Biochemist: The target is the heat shock protein HspQ from Pseudomonadota: MLAPAPTASFRLGQIVRHKEHGYRGVVYDVDPAYQGSDAWLERNVGEAAPTRAAPWYYVIVDEEDAETYVPEQHLEADDSGEPVWHPELDELFHELRDGVYVPRQLAN

The starting design is this minibinder: GKKYELVPANPEFQEEAAKVQKELKKLLEEILKKIPDSDKEGKADAYDAYFELFREHLALLRKKFGVSQYEAIEIQ

Here is the predicted structure of the unmutated complex.
Amino acid sequence: MLAPAPTASFRLGQIVRHKEHGYRGVVYDVDPAYQGSDAWLERNVGEAAPTRAAPWYYVIVDEEDAETYVPEQHLEADDSGEPVWHPELDELFHELRDGVYVPRQLAN
Amino acid sequence: GKKYELVPANPEFQEEAAKVQKELKKLLEEILKKIPDSDKEGKADAYDAYFELFREHLALLRKKFGVSQYEAIEIQ
């Protein structure tokens, strides 16, 4: 008896763009479903957001020292090929390869 | 577009994250008992603090293990 694995539209290291706000960024982690409060969702995304069961992405924002937590339905792929700048980029990824940032592998 | 299956990236990461989450949820429950049901803002603040603390711990685990919570494996 196996439950289906969660399905995501974006991979780690993928460059994305916010459909409404227009900023670009890089996905560096993902929750299979929304993990915040009802109040946070209402204040930041809207009360009628039916996206709790879809993935939510942690995104570092291009050219800003900022991070966002964004539902899958508010993102789209950015296929421009342009790199992203963010202060934490090099700690999270070691190179841009074929339009996708490659996550670092760190072990003790 | 392409679709990806989310698979836990490292069992030890998941195990440590689960332990921290369980402890943080216990603390959250204790705090919530002290907040009146009519104080919706206070309850929301408690949940937000819990989420923020858990996210901070996930950041430490990402550095420790060198991976994120999940790998995204392409499916057709």

How does it sit?

Structural biologist: Every structure and outcome here is computed, and none has been measured. The binder's first strand pairs with the target backbone, Tyr4 and Leu6 lying along target residues 6 to 11. From its second helix, Asp48 reaches target Arg43, Phe51 rests against target Gln35, Gly36 and Tyr69, and Arg62 pairs with target Asp29. Binder residues 68 to 70 follow the target strand around Asp29. The best design so far serves as the template for each candidate.

Biochemist: What is expected from Asp45 to Phe with Phe65 to Gly?

Structural biologist: Binding is likely impaired. Position 45, in the second helix, gives up a faint contact with target Arg43, while Gly65 only grazes the target's tail. Binder Val67 gains packing on target Leu106, but Ser68 loses its hydrogen bond to the target backbone. Either edit could be responsible.

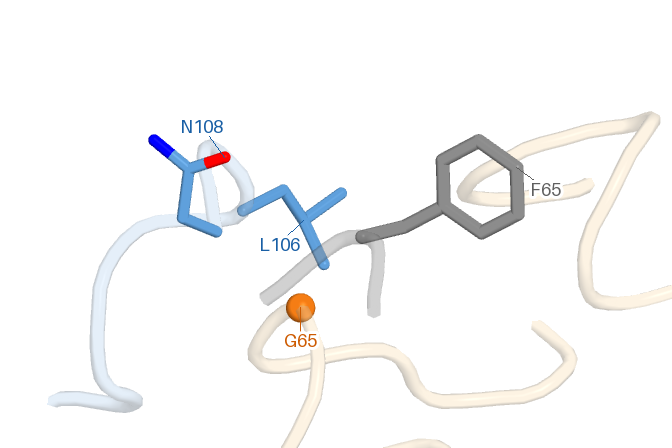
Phe65 to Gly near target Leu106 and Asn108, with the old side chain gray, the new one orange and target residues blue. Only one of the repeated predictions is pictured each time, with dashes for its possible hydrogen bonds; a bond that most other predictions lack is treated as absent in the text.

Biochemist: Which way do Ile31 to Thr and Arg55 to Lys shift affinity?

Structural biologist: Upward, by prediction, so this becomes the template. Position 31, in the first helix, has no steady target contact either way, and Lys55 lies against target Tyr58 as arginine did. The contacts don't explain the gain.

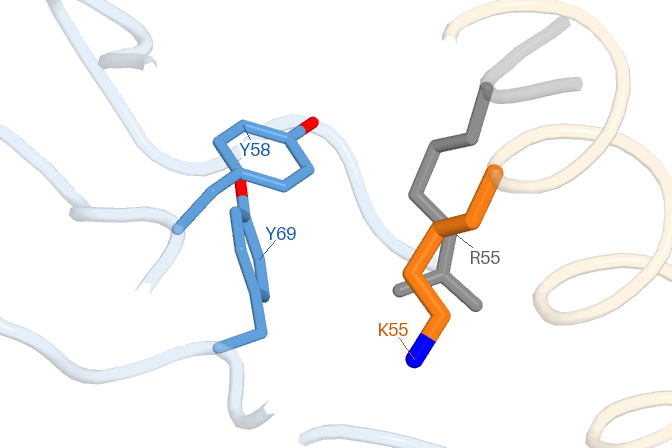
Arg55 to Lys, with target Tyr58 and Tyr69.

Biochemist: Do Gly66 to His and Gln69 to Ile improve, impair or maintain binding?

Structural biologist: They likely impair it. Both are loop positions, and His66 skims target Gln105 as glycine did. Ile69 keeps the backbone bond to target Asp29 but cannot make glutamine's side-chain hydrogen bonds to Asp29 and Asp31. A greasy group beside those acids may be the cost.

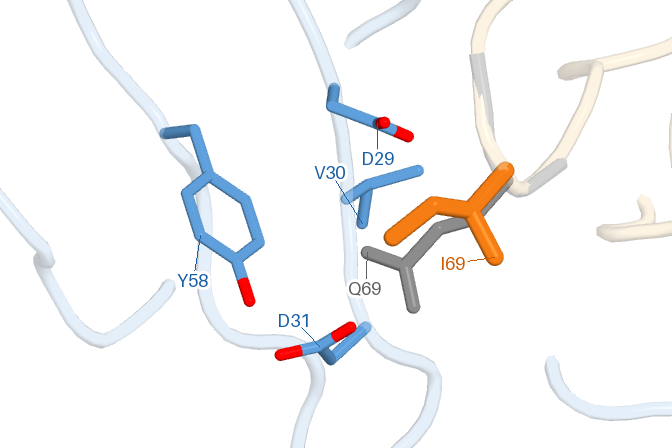
Gln69 to Ile, with target Asp29, Val30, Asp31 and Tyr58.

Biochemist: Is Phe51 to Ile with Ser68 to Asp favourable?

Structural biologist: It is predicted to be very unfavourable, and no reliable pose emerges. In the template, Phe51 fits against target Gly36, Trp40 and Tyr69, and Ser68 against target Asp29. Isoleucine may fill the aromatic site poorly, and aspartate may repel Asp29.

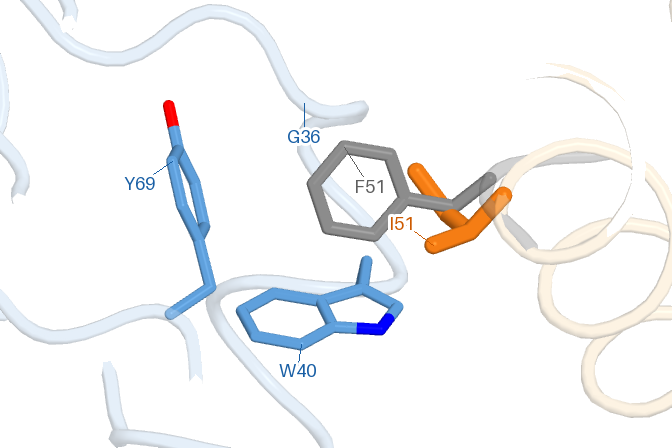
Phe51 to Ile, laid onto the template's pose, with target Gly36, Trp40 and Tyr69.

Biochemist: After Val67 to Thr and Glu71 to Gln, does the binder attach better?

Structural biologist: Yes, in the model, and both edits carry forward. Neither new residue touches the target steadily, and binder Ser68 even loses its bond to the target backbone. Removing a negative charge from the second strand might suit this acidic target, but the contacts offer no explanation.

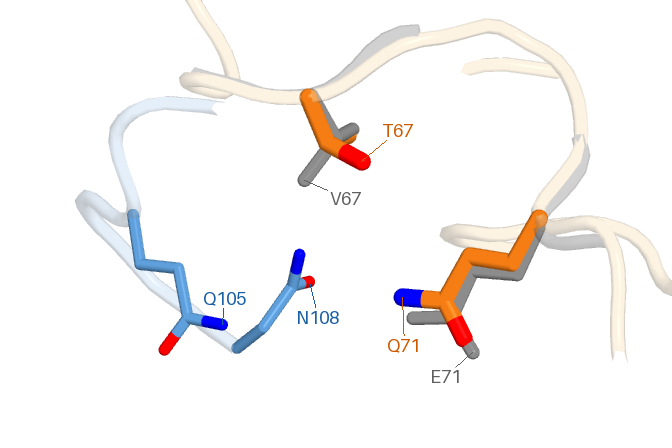
Val67 to Thr and Glu71 to Gln, with target Gln105 and Asn108.

Biochemist: Does the candidate with Glu41 to Lys and Asp48 to Arg bind more or less avidly?

Structural biologist: Far less avidly, the prediction says. Asp48 had paired with target Arg43 and leaned on Trp40. Neither new residue holds a contact, and binder Asp45 loses its salt bridge to Arg43 too. Positive charges on this part of the helix probably repel that arginine.

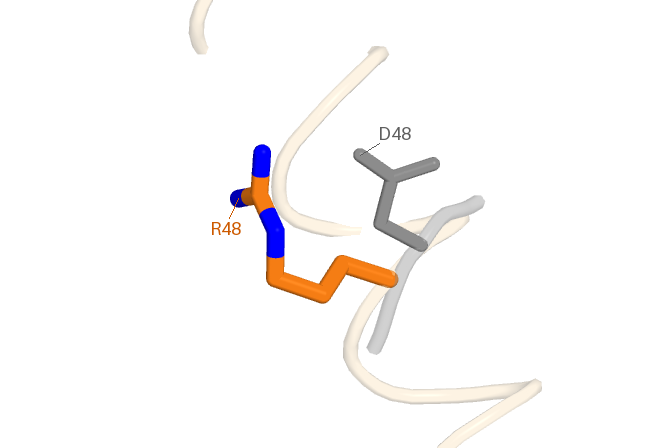
Asp48 to Arg, with the old binder laid onto the new pose and no target residue close enough to draw.

Biochemist: What is the outlook for Tyr4 to Thr with Arg62 to Ile?

Structural biologist: Binding is likely severely impaired, and the placement becomes uncertain. Tyr4 had covered target Ala8 through Arg11, while Arg62 lay on target Tyr28 and paired with Asp29. Removing a broad ring and a salt bridge together may undo both anchors, though their shares can't be separated.

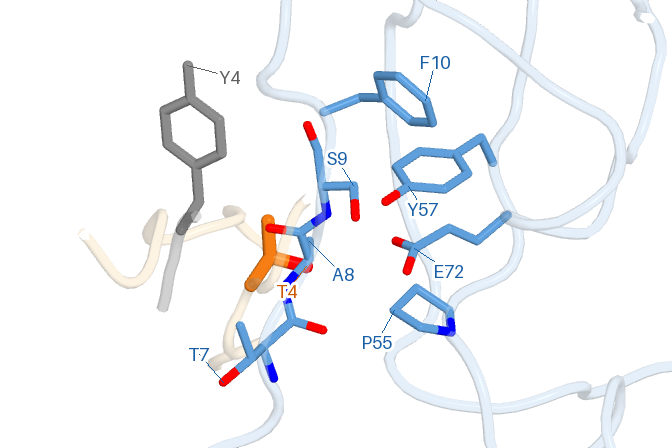
Tyr4 to Thr, laid onto the template's pose, with target residues including Ala8, Ser9 and Phe10.

Biochemist: Where does affinity go with Asp45 to Glu and Gly66 to His?

Structural biologist: It likely stays put, and so does the template. Glu45 drops the salt bridge to target Arg43, and His66 makes no steady contact, so that bridge seems dispensable here. With histidine tolerated, suspicion for the earlier loss falls more on Gln69 to Ile.

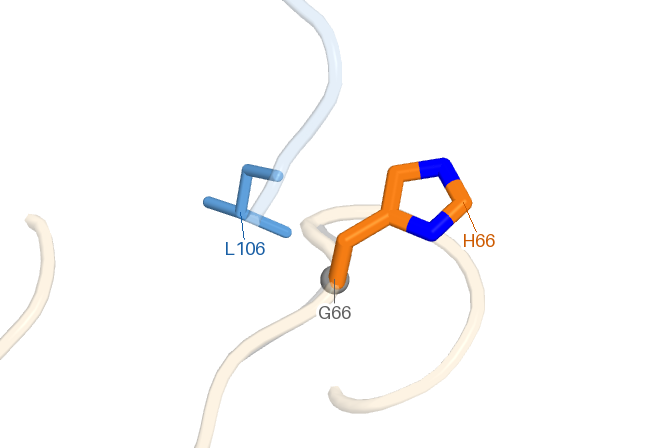
Gly66 to His, with target Leu106.

Biochemist: What do Asp48 to Ile and Gly66 to Lys do to binding?

Structural biologist: They likely improve it, giving a new template. Ile48 trades the salt bridge for packing against target Ala39, Trp40 and Arg43, and Lys66 settles on target Leu106. Binder Tyr47 gains a backbone bond to target Ser37, and Glu52 now meets Trp40. Snugger nonpolar contact plausibly outweighs the lost charge pair, though either edit may contribute.

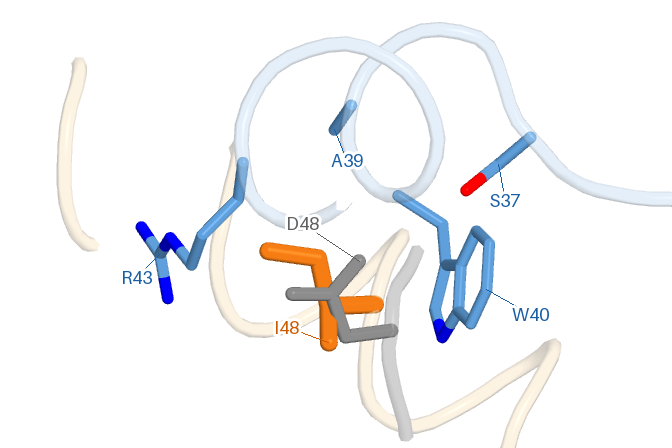
Asp48 to Ile, with target Ser37, Ala39, Trp40 and Arg43.

Biochemist: Does Phe51 to Tyr with Glu52 to Asp help?

Structural biologist: No, the predicted loss is large. Tyr51 gains hydrogen bonds to target Asp31, Tyr58 and Tyr69 but leaves Trp40. The shorter Asp52 loses its hydrogen bond to Trp40 and hardly reaches it, and binder Tyr47 lets go of its bond to Ser37. The new polar contacts apparently can't replace that grip.

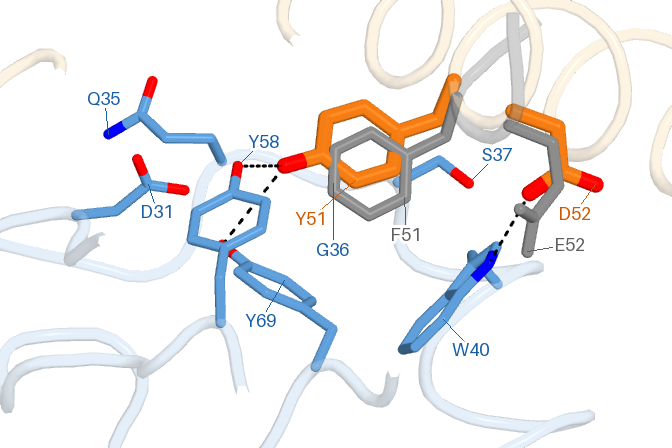
Phe51 to Tyr and Glu52 to Asp, with target residues including Asp31, Trp40, Tyr58 and Tyr69.

Biochemist: Is attachment better after Lys3 to Trp and Thr67 to His?

Structural biologist: No, it is modelled as about the same. Trp3 loses lysine's hydrogen bond to target Ser9 and merely brushes that loop, while His67 picks up target Ala107. The changes may be minor or may cancel.

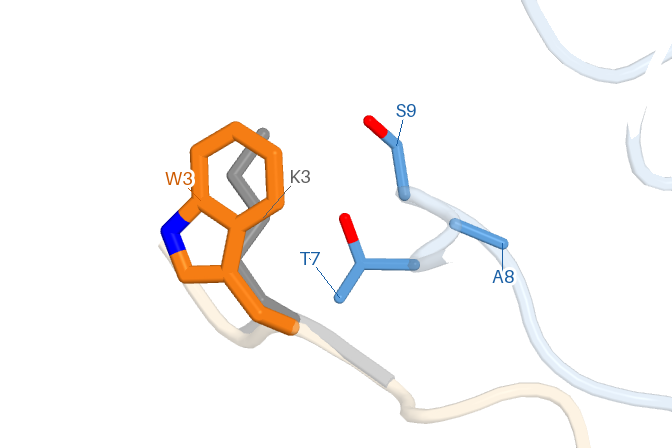
Lys3 to Trp, with target Thr7, Ala8 and Ser9.

Biochemist: How avidly does Leu6 to Met with Lys66 to Arg bind?

Structural biologist: About as avidly as the template, by computation. Met6 keeps leucine's contacts with target Ala8, Val30 and Pro32 and extends to Pro6, Thr7 and Pro55, while Arg66 loosens from target Leu106. The wider contact brings no net gain, so neither edit is kept.

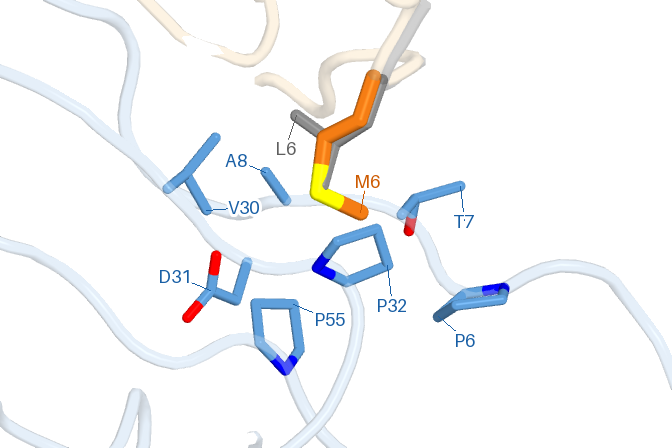
Leu6 to Met, with target residues including Ala8, Val30, Pro32 and Pro55.

Biochemist: What should we expect of Glu41 to Asp with Arg62 to Met?

Structural biologist: Binding is likely impaired. The shorter Asp41 loses the template's salt bridge to target Arg43. Met62 still lies on target Tyr28 and Asp29 but has no charge to pair with the acid. A new bridge from binder Lys63 to target Glu88 apparently doesn't compensate.

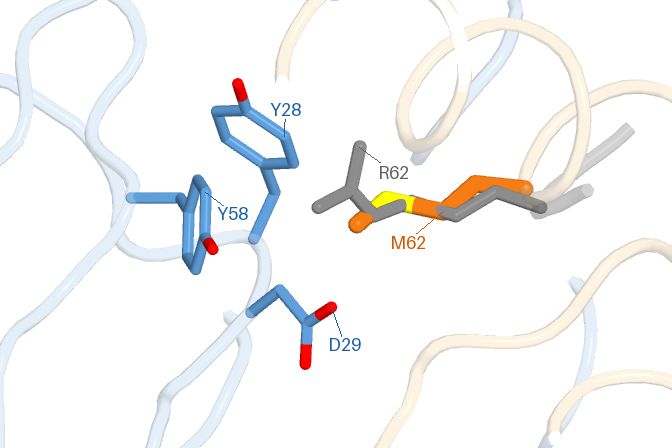
Arg62 to Met, with target Tyr28, Asp29 and Tyr58.

Biochemist: In which direction do Lys2 to Glu and Tyr70 to Leu move affinity?

Structural biologist: It likely drops. Position 2 stays at the fringe of target Ala8 and Ser9. Leu70 retains the packing on target Val30 and Pro32 and adds a backbone bond to Asp29. These contacts don't account for the loss, though extra negative charge might.

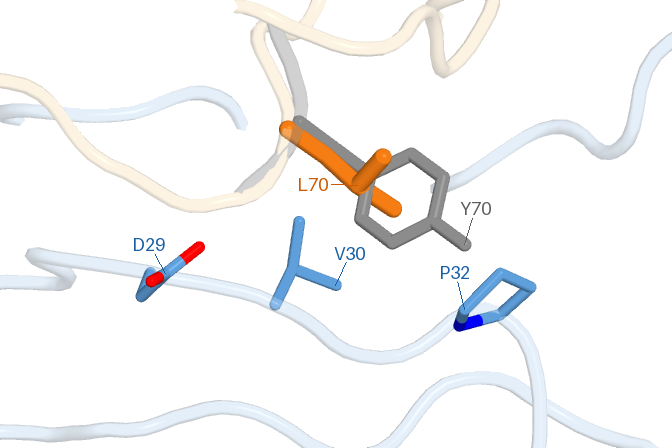
Tyr70 to Leu, with target Asp29, Val30 and Pro32.

Biochemist: How does binding fare with Leu58 to Glu and Ser68 to Ala?

Structural biologist: It is likely maintained, with no change of template. Binder Glu58 swaps packing for a hydrogen bond to target Tyr58, though it sits near the like-charged Asp31. Ala68 still touches target Asp29. Binder Gln69 loses its side-chain bonds to both acids, so those bonds aren't always essential.

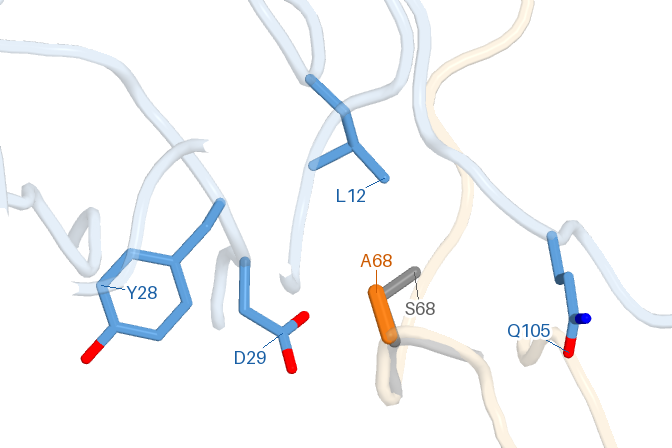
Ser68 to Ala, with target Leu12, Tyr28, Asp29 and Gln105.

Biochemist: Are Tyr70 to Gln and Gln71 to Met favourable?

Structural biologist: They are predicted to be neutral. Gln70 makes the same contacts that Leu70 did, and Met71 just grazes target Gln105 and Leu106. Position 70 therefore seems not to require a ring.

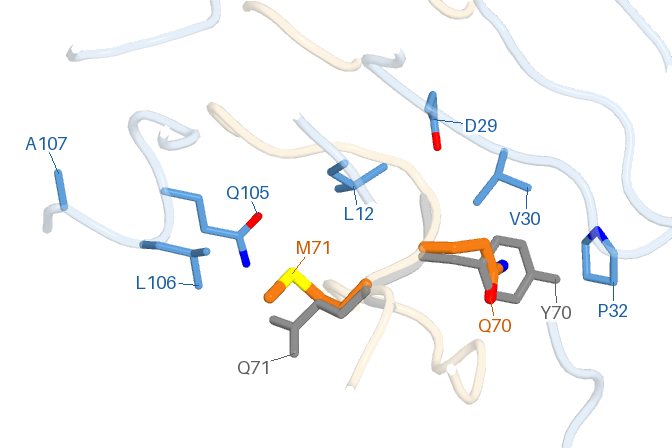
Tyr70 to Gln and Gln71 to Met, with target residues including Val30, Pro32, Gln105 and Leu106.

Biochemist: Does the binder hold on better with Glu41 to Arg and Glu52 to Gln?

Structural biologist: No, it is expected to hold less well. Arg41 puts a like charge beside target Arg43, where glutamate formed a salt bridge. Gln52 loses both the hydrogen bond and the packing with target Trp40. Either could weaken the helix's hold.

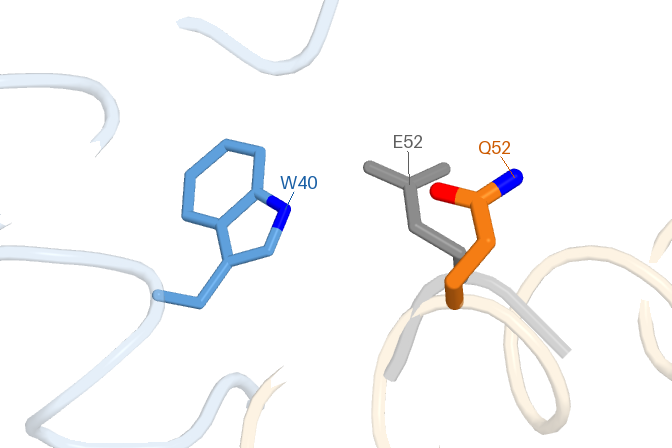
Glu52 to Gln, with target Trp40.

Biochemist: Is binding more or less avid with Tyr47 to Ser and Phe51 to Tyr?

Structural biologist: Much less avid, as modelled. Ser47 loses the backbone bond and packing at target Ser37. Tyr51 again parts from target Trp40, as does binder Glu52. Both Tyr51 candidates fare badly, which suggests the hydroxyl is unwelcome, although it never appears as a lone edit.

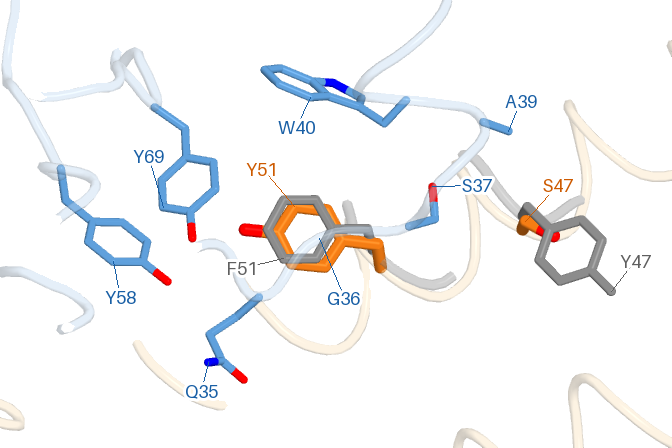
Phe51 to Tyr and Tyr47 to Ser, with target residues including Ser37, Trp40 and Tyr69.

Biochemist: What is the forecast for Lys2 to Ile with Lys3 to Leu?

Structural biologist: Binding is likely greatly impaired, with no dependable pose. In the template, Lys3 hydrogen-bonds to target Ser9 and Lys2 hardly makes contact. Trp3 lost that bond without net harm, so the contacts explain little. Losing both positive charges may matter.

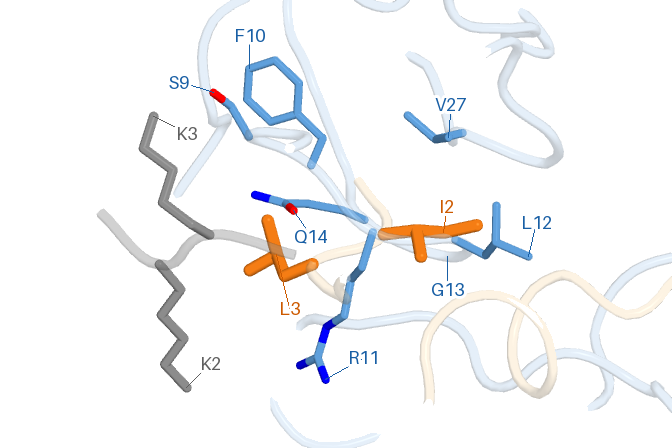
Lys3 to Leu and Lys2 to Ile, laid onto the template's pose, with target residues including Ser9, Phe10 and Arg11.

Biochemist: Which design comes out best overall?

Structural biologist: The one carrying Thr31, Ile48, Lys55, Lys66, Thr67 and Gln71. Its interface is confidently modelled, and it is predicted to bind far better than the start: GKKYELVPANPEFQEEAAKVQKELKKLLEETLKKIPDSDKEGKADAYIAYFELFKEHLALLRKKFKTSQYQAIEIQ

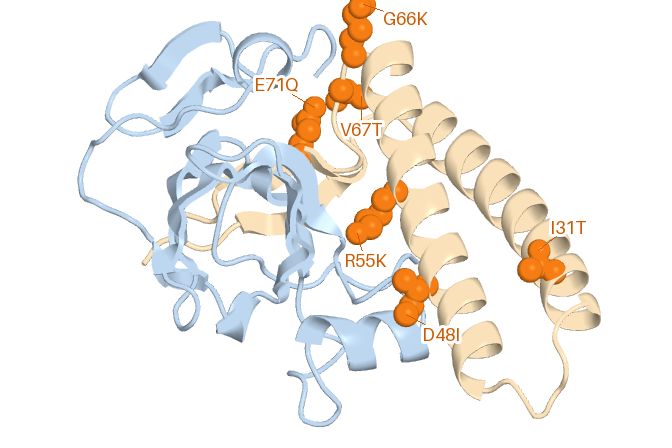
The final complex, with the target pale blue, the binder pale orange and side chains that differ from the start as orange spheres.

Biochemist: So what does this target want from a binder?

Structural biologist: Edits came in pairs, so single-position preferences are inferences. The predictions favor a helix seated around target Ser37 and Trp40, with Tyr47, nonpolar Ile48, a plain aromatic ring at Phe51 and the reach of Glu52. They favor Glu41 facing target Arg43, Arg62 facing target Asp29, and polar Gln69 beside the target's acidic strand. Binder Tyr4 supplies a broad ring along the target's opening loop, position 6 takes leucine or methionine, and Lys66 rests on target Leu106. Binder positions 58, 67, 70 and 71 allow some variation.

The predictions argue against positive charges near target Arg43, an acid at binder position 68, and isoleucine or tyrosine at 51. They also disfavor losing Tyr4 and Arg62 together, or replacing both Lys2 and Lys3 with nonpolar residues.